A binder for this site on a glyoxalase from Saprospirales had to solve a problem of mixed chemistry. The target's helices and loops set aliphatic and aromatic side chains beside charged and polar ones, so covering the greasy surface risked cutting polar groups off from water without offering them new partners. The binding outcomes below rest on computed assessments of predicted structures; nothing was measured.

Target sequence: MSDSRTPQLLHLRPPVPVVLSDGMSEAERFQNTTLRPILKFQNDLLVAVFRQYIRQHKNVFASLSRAKKEAYIDHALRQDIPFRNGLIGTIVGHFTTEEYGRYLEQENELRRRIVDLLARRLKDQILNTGY

Starting minibinder, 90 residues: DDDDDDDDDDSELWDLVLAFYEQYAKKNGASEEEEDKFFDNIMALLEFIKKNRKKSPKELLKALKKFAKKHDFSPDDFDEFMKIFLKFKQ

Two binder helices made most of the initial contacts. On the first, W14, L18 and Y21 lay against a surface formed by target H57, V60, L64, Y72 and H75. On the second, D36, F39 and D40 gathered around target K68. Each variant was made from the running best and compared with it, beginning with this design.

## Variant 1: K50D

The mutation K50D made the modelled interface deteriorate. Binder K50, in the second helix, had only grazed target Q79, yet the aspartate variant could not be placed reliably on the target. So light a contact did not explain the result, although reversing a charge on an already acidic binder may have contributed.

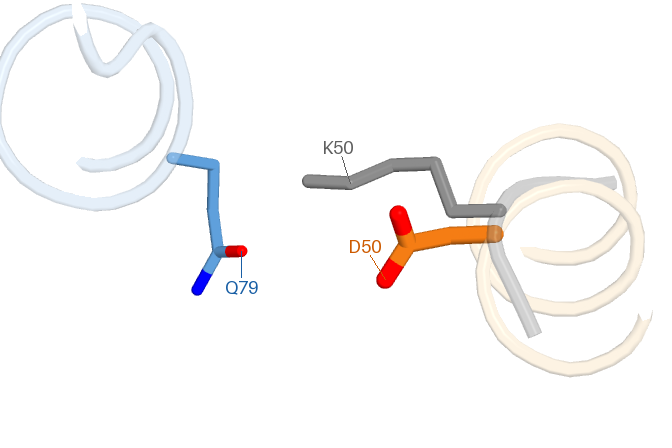
K50D near target Q79, overlaid on the earlier pose, with the old side chain in gray, the new one in orange and the target in blue. Each close-up shows one of several predicted models, with close polar atoms joined by dashes; the description keeps to bonds found in a majority of the models.

## Variant 2: D40T/M43F

With D40T/M43F, both in the second helix, the modelled interface deteriorated. Binder D40 had formed a salt bridge with target K68, and M43 had rested against target H75; afterwards, no dependable binding mode was predicted. Threonine lacks the charge for that bridge, and phenylalanine is bulkier and stiffer than methionine, so either mutation could have been responsible.

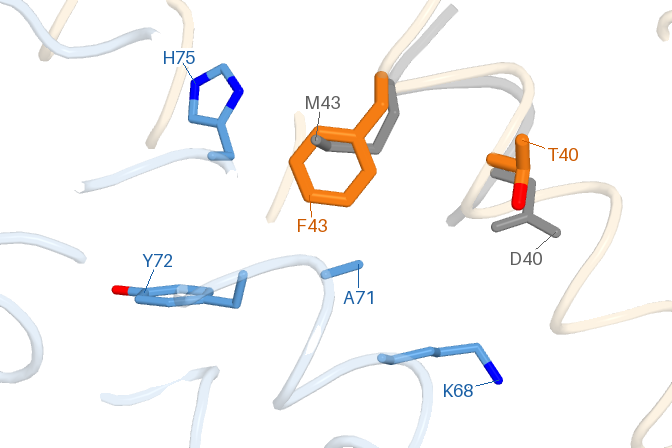
D40T/M43F with target K68, A71, Y72 and H75.

## Variant 3: D8Q/Y21A

Pairing D8Q with Y21A caused the modelled interface to deteriorate. D8, in the binder's acidic N-terminal loop, had no persistent partner, whereas Y21 in the first helix had covered target V60 and L64. The variant's placement was uncertain. Removing an aromatic ring from two aliphatic side chains seemed the likelier cause, but the mutations were not tested separately.

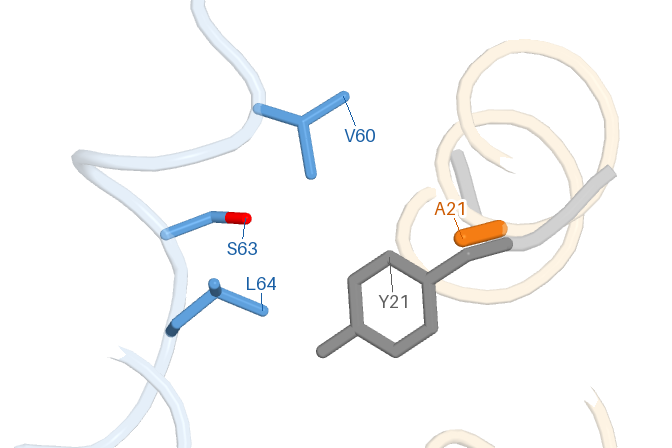
Y21A beside target V60, S63 and L64, superimposed on the earlier pose.

## Variant 4: E32Q

After E32Q, the modelled interface improved. This second-helix position lay against S65 in a target loop both before and after the mutation. Glutamine keeps the reach of glutamate while dropping its charge and adding a hydrogen-bond donor, which may have suited the loop's hydroxyl and backbone carbonyls. E32Q was carried forward as the running best.

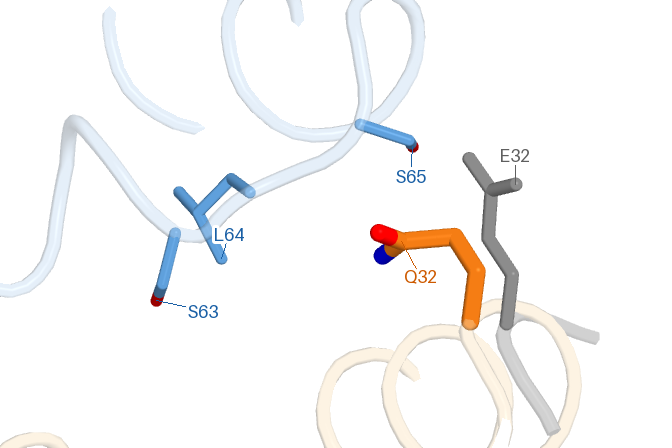
E32Q next to target S63, L64 and S65.

## Variant 5: D8E/M43Q

The double mutation D8E/M43Q made the modelled interface deteriorate sharply. In the running best, binder D8 lay against target P82 and binder M43 against target H75, but the variant had no well-defined docking arrangement. D8E lengthened a side chain without changing its charge, while M43Q put a polar amide where a thioether had met the histidine. Loss of that nonpolar contact was a plausible cause, though not an isolated one.

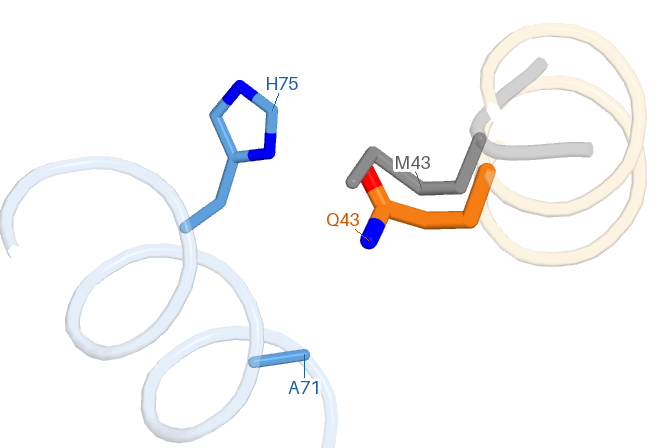
M43Q with target A71 and H75.

## Variant 6: L18Q

When L18Q was introduced into the first helix, the modelled interface deteriorated greatly. Binder L18 had nestled among target H57, V60 and Y72, and with glutamine there the prediction no longer settled on a credible complex. An amide is costly to withdraw from water, and these largely nonpolar surroundings probably offered little in return.

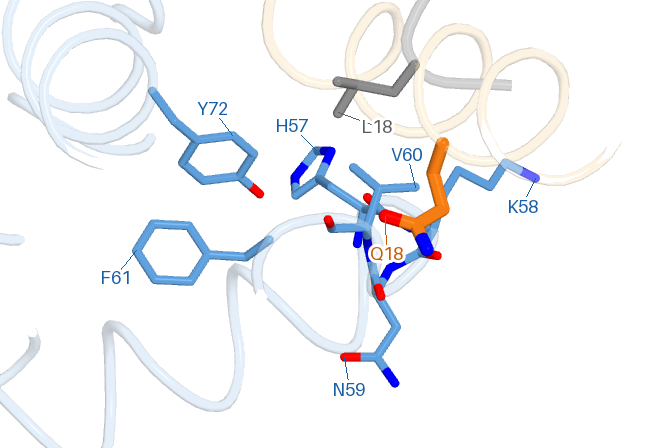
L18Q on the earlier pose, among target residues including H57, V60, F61 and Y72.

## Variant 7: Q32S

Q32S led to a large deterioration of the modelled interface. Binder Q32 had leaned on target S65, whereas the serine variant could not be positioned with confidence. Both residues are neutral and polar, so removing the original negative charge was evidently not enough. The position appeared also to need a side chain long enough to reach the target loop.

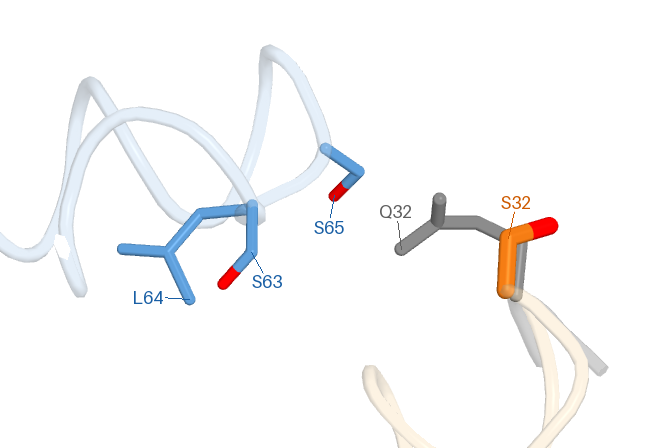
Q32S beside target S63, L64 and S65.

## Variant 8: D15A

With D15A in the first helix, the modelled interface improved. Binder D15 had pressed against target H57 and hydrogen-bonded to it, while alanine only brushed that residue. Elsewhere, binder S11 gained a contact with target P82. The hydrogen bond may not have repaid the cost of partly burying a carboxylate, and alanine also favors a helix more than aspartate does. The running best now carried D15A/E32Q.

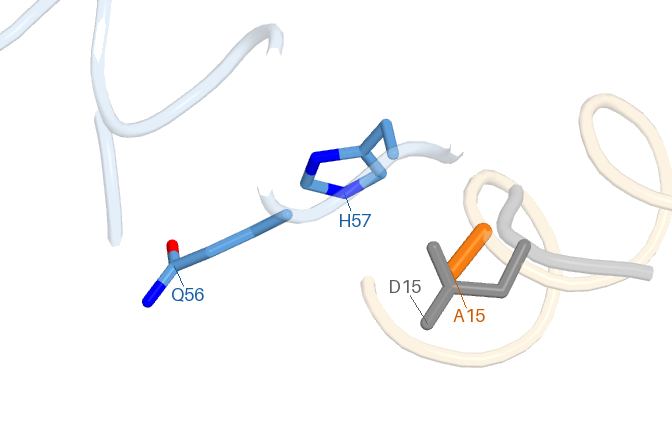
D15A near target Q56 and H57.

## Variant 9: D40A

On the introduction of D40A, the modelled interface deteriorated severely. The mutation removed the second helix's salt bridge to target K68, and no reliable complex was predicted. Unlike the earlier paired threonine mutation, this one isolated binder position 40, and it suggested that a carboxylate facing the lysine was an important part of recognition.

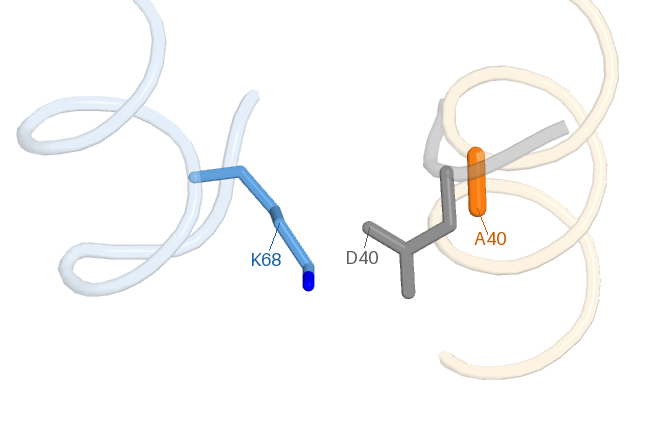
D40A opposite target K68, overlaid on the earlier pose.

## Variant 10: L18Q

L18Q was tried again, now alongside D15A, and the modelled interface deteriorated steeply. Binder L18 had still been in contact with target H57, V60 and Y72, and its replacement again left the docking unresolved. Removing the nearby aspartate had apparently done nothing to relax the preference for a hydrophobic side chain here.

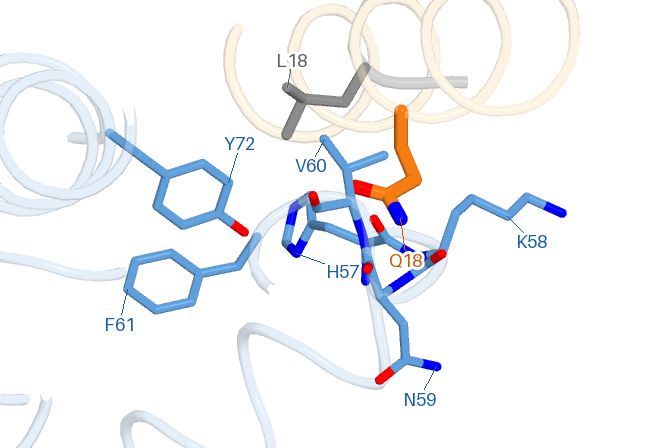
L18Q superimposed on the earlier pose, with target H57 through F61 and Y72.

## Variant 11: Q32K

Under Q32K, the modelled interface deteriorated by a wide margin. In the running best, binder Q32 both lay against target S65 and hydrogen-bonded to the backbone of target S63. Lysine kept the hydrogen bond but lost the S65 contact, so that bond alone did not suffice. The lost packing may have mattered, as may a positive charge in the neighborhood of target K68.

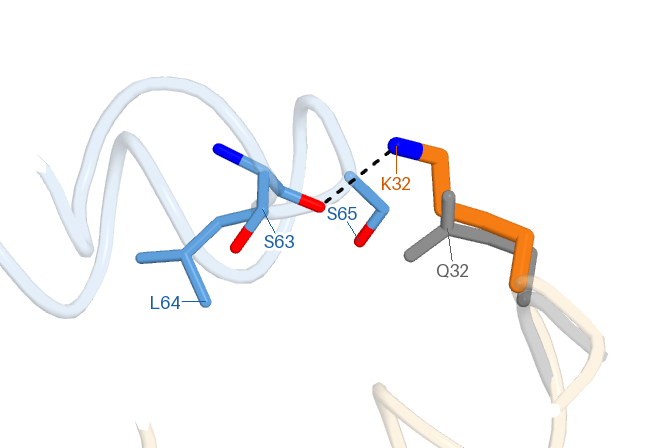
Q32K with target S63, L64 and S65.

## Variant 12: S11Y

S11Y, at the start of the first helix, made the modelled interface deteriorate greatly. Binder S11 had formed a hydrogen bond with target D80 and touched target P82; the tyrosine variant had no trustworthy placement. Tyrosine also bears a hydroxyl, but at the far end of a large ring, which probably could not reproduce the close approach of serine.

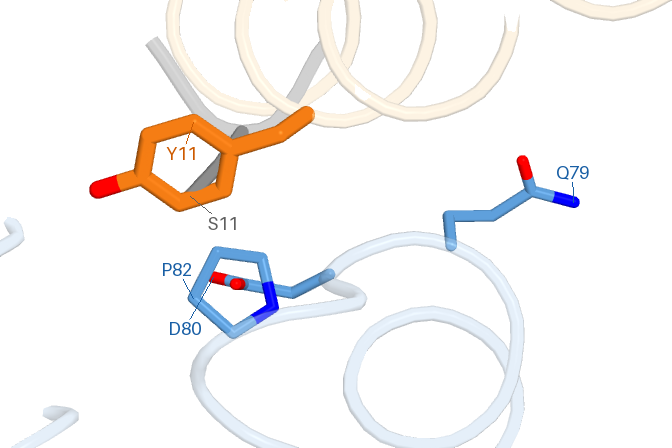
S11Y near target Q79, D80 and P82.

## Variant 13: Q32M

Following Q32M, the modelled interface deteriorated. Methionine preserved the contact with target S65 but gave up the hydrogen bond to the backbone of target S63, the reverse of lysine's trade and a less costly one. Together, the residues tried at binder position 32 suggested that a long, uncharged side chain fitted best, with glutamine's amide adding a useful polar contact.

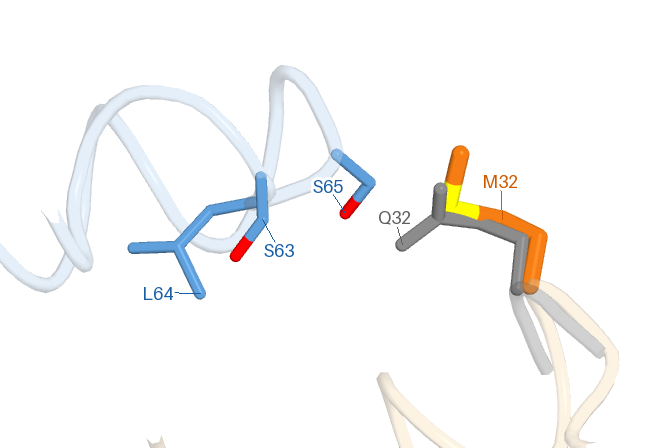
Q32M alongside target S63, L64 and S65.

## Variant 14: D8Q/E22K

The combination D8Q/E22K brought a severe deterioration of the modelled interface. Binder D8 had only skimmed target P82, while E22 in the first helix had lain against target K58 and V60. No convincing arrangement emerged for the variant. Placing a lysine beside target K58 could have introduced repulsion, although the accompanying loop mutation prevented a firm assignment.

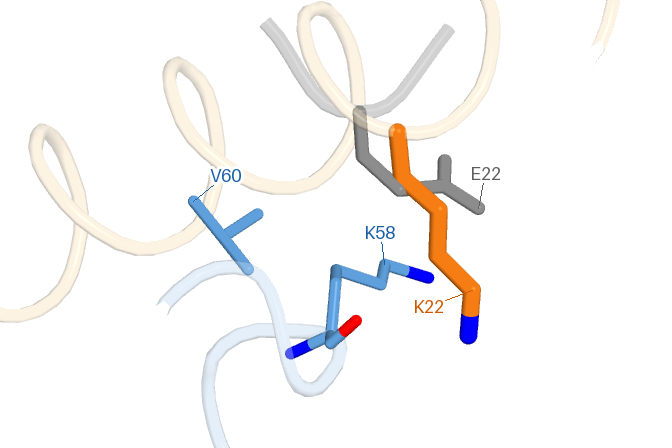
E22K by target K58 and V60, laid over the earlier pose.

## Variant 15: Y21V

With Y21V, the modelled interface deteriorated sharply. Binder Y21 had spanned target V60 and L64, and the valine variant could not be docked with any certainty. Hydrophobic character alone seemed insufficient: valine is much shorter, and its branched side chain is less comfortable in a helix. A need for reach also fitted the earlier variant containing Y21A.

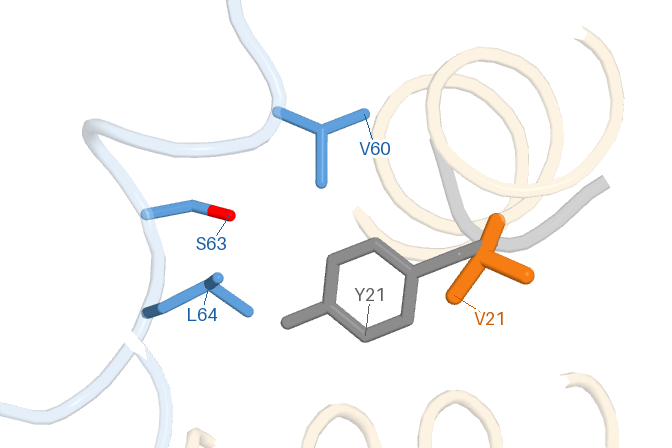
Y21V on the earlier pose, with target V60, S63 and L64.

## Variant 16: D8Q/N28L

When D8Q was combined with N28L, the modelled interface improved. Binder position 8 exchanged a glancing contact with target P82 for one with target I81, while position 28 in the first helix had no lasting target contact as either residue. Binder D9 gained packing against target I81 and a hydrogen bond to its backbone, though it also approached the like-charged target D80. Binder S11 lost its earlier hydrogen bond to target D80 and its contact with P82.

A less acidic loop may have settled differently, or leucine may have steadied the helix, but neither mutation could be credited alone. Both entered the running best.

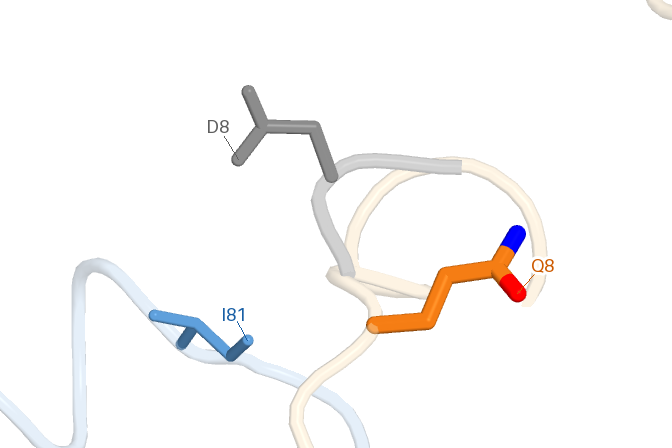
D8Q near target I81, with the old binder superimposed on the new pose.

## Variant 17: F39L

The mutation F39L caused the modelled interface to deteriorate greatly. From the second helix, binder F39 had contacted target L64, K68 and Y72, and with leucine the binding mode became uncertain. The smaller aliphatic side chain probably could not fill the same space or match the broad face of an aromatic ring.

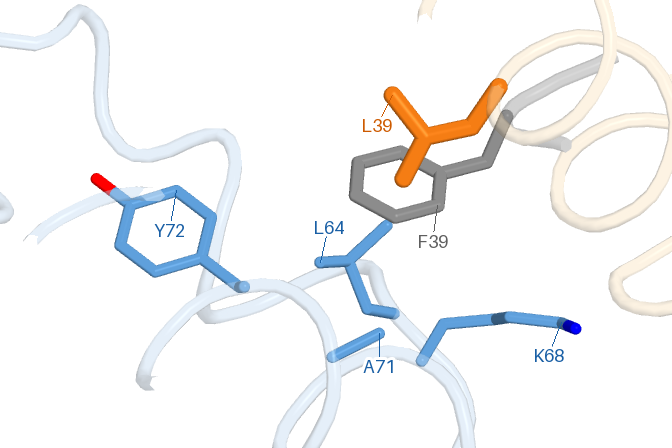
F39L among target L64, K68, A71 and Y72, overlaid on the earlier pose.

## What the site asked of a binder

The best design overall was variant 16, carrying D8Q/D15A/N28L/E32Q. Its modelled interface was greatly improved over that of the start and was predicted with confidence.

Final sequence: DDDDDDDQDDSELWALVLAFYEQYAKKLGASQEEEDKFFDNIMALLEFIKKNRKKSPKELLKALKKFAKKHDFSPDDFDEFMKIFLKFKQ

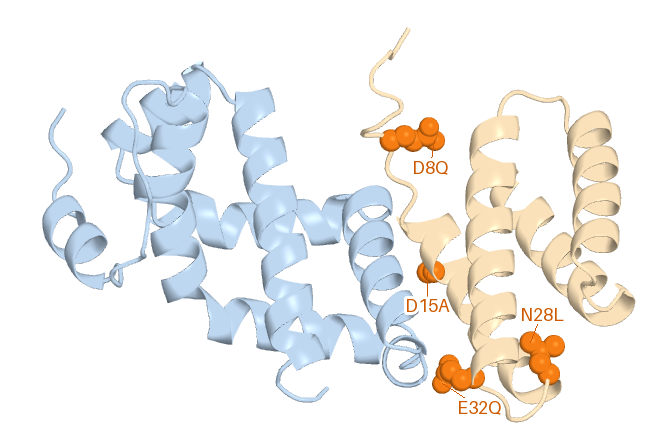
The whole final complex, with the target in pale blue, the binder in pale orange and the side chains that differ from the start as orange spheres.

The predictions favored a nonpolar center over target V60, L64 and Y72, supplied by a leucine at binder position 18 and aromatic rings at 21 and 39. Binder W14, which hydrogen-bonded to target Y53 and lay against Y72 and H75, extended this center but was never mutated. Binder M43, also against target H75, was changed only in pairs.

Around that center, the predictions favored an acid at binder position 40 facing target K68, a long neutral amide at 32 beside target S65, a small polar residue at 11 near target D80, and alanine over aspartate at 15. They also supported keeping lysine at binder position 50, which hydrogen-bonded to target Q79 in the final model, and, less certainly, glutamate at 22 beside target K58. They disfavored making the center polar, shrinking its rings, adding bulk at 11, removing the charge at 40, and placing a short or charged side chain at 32.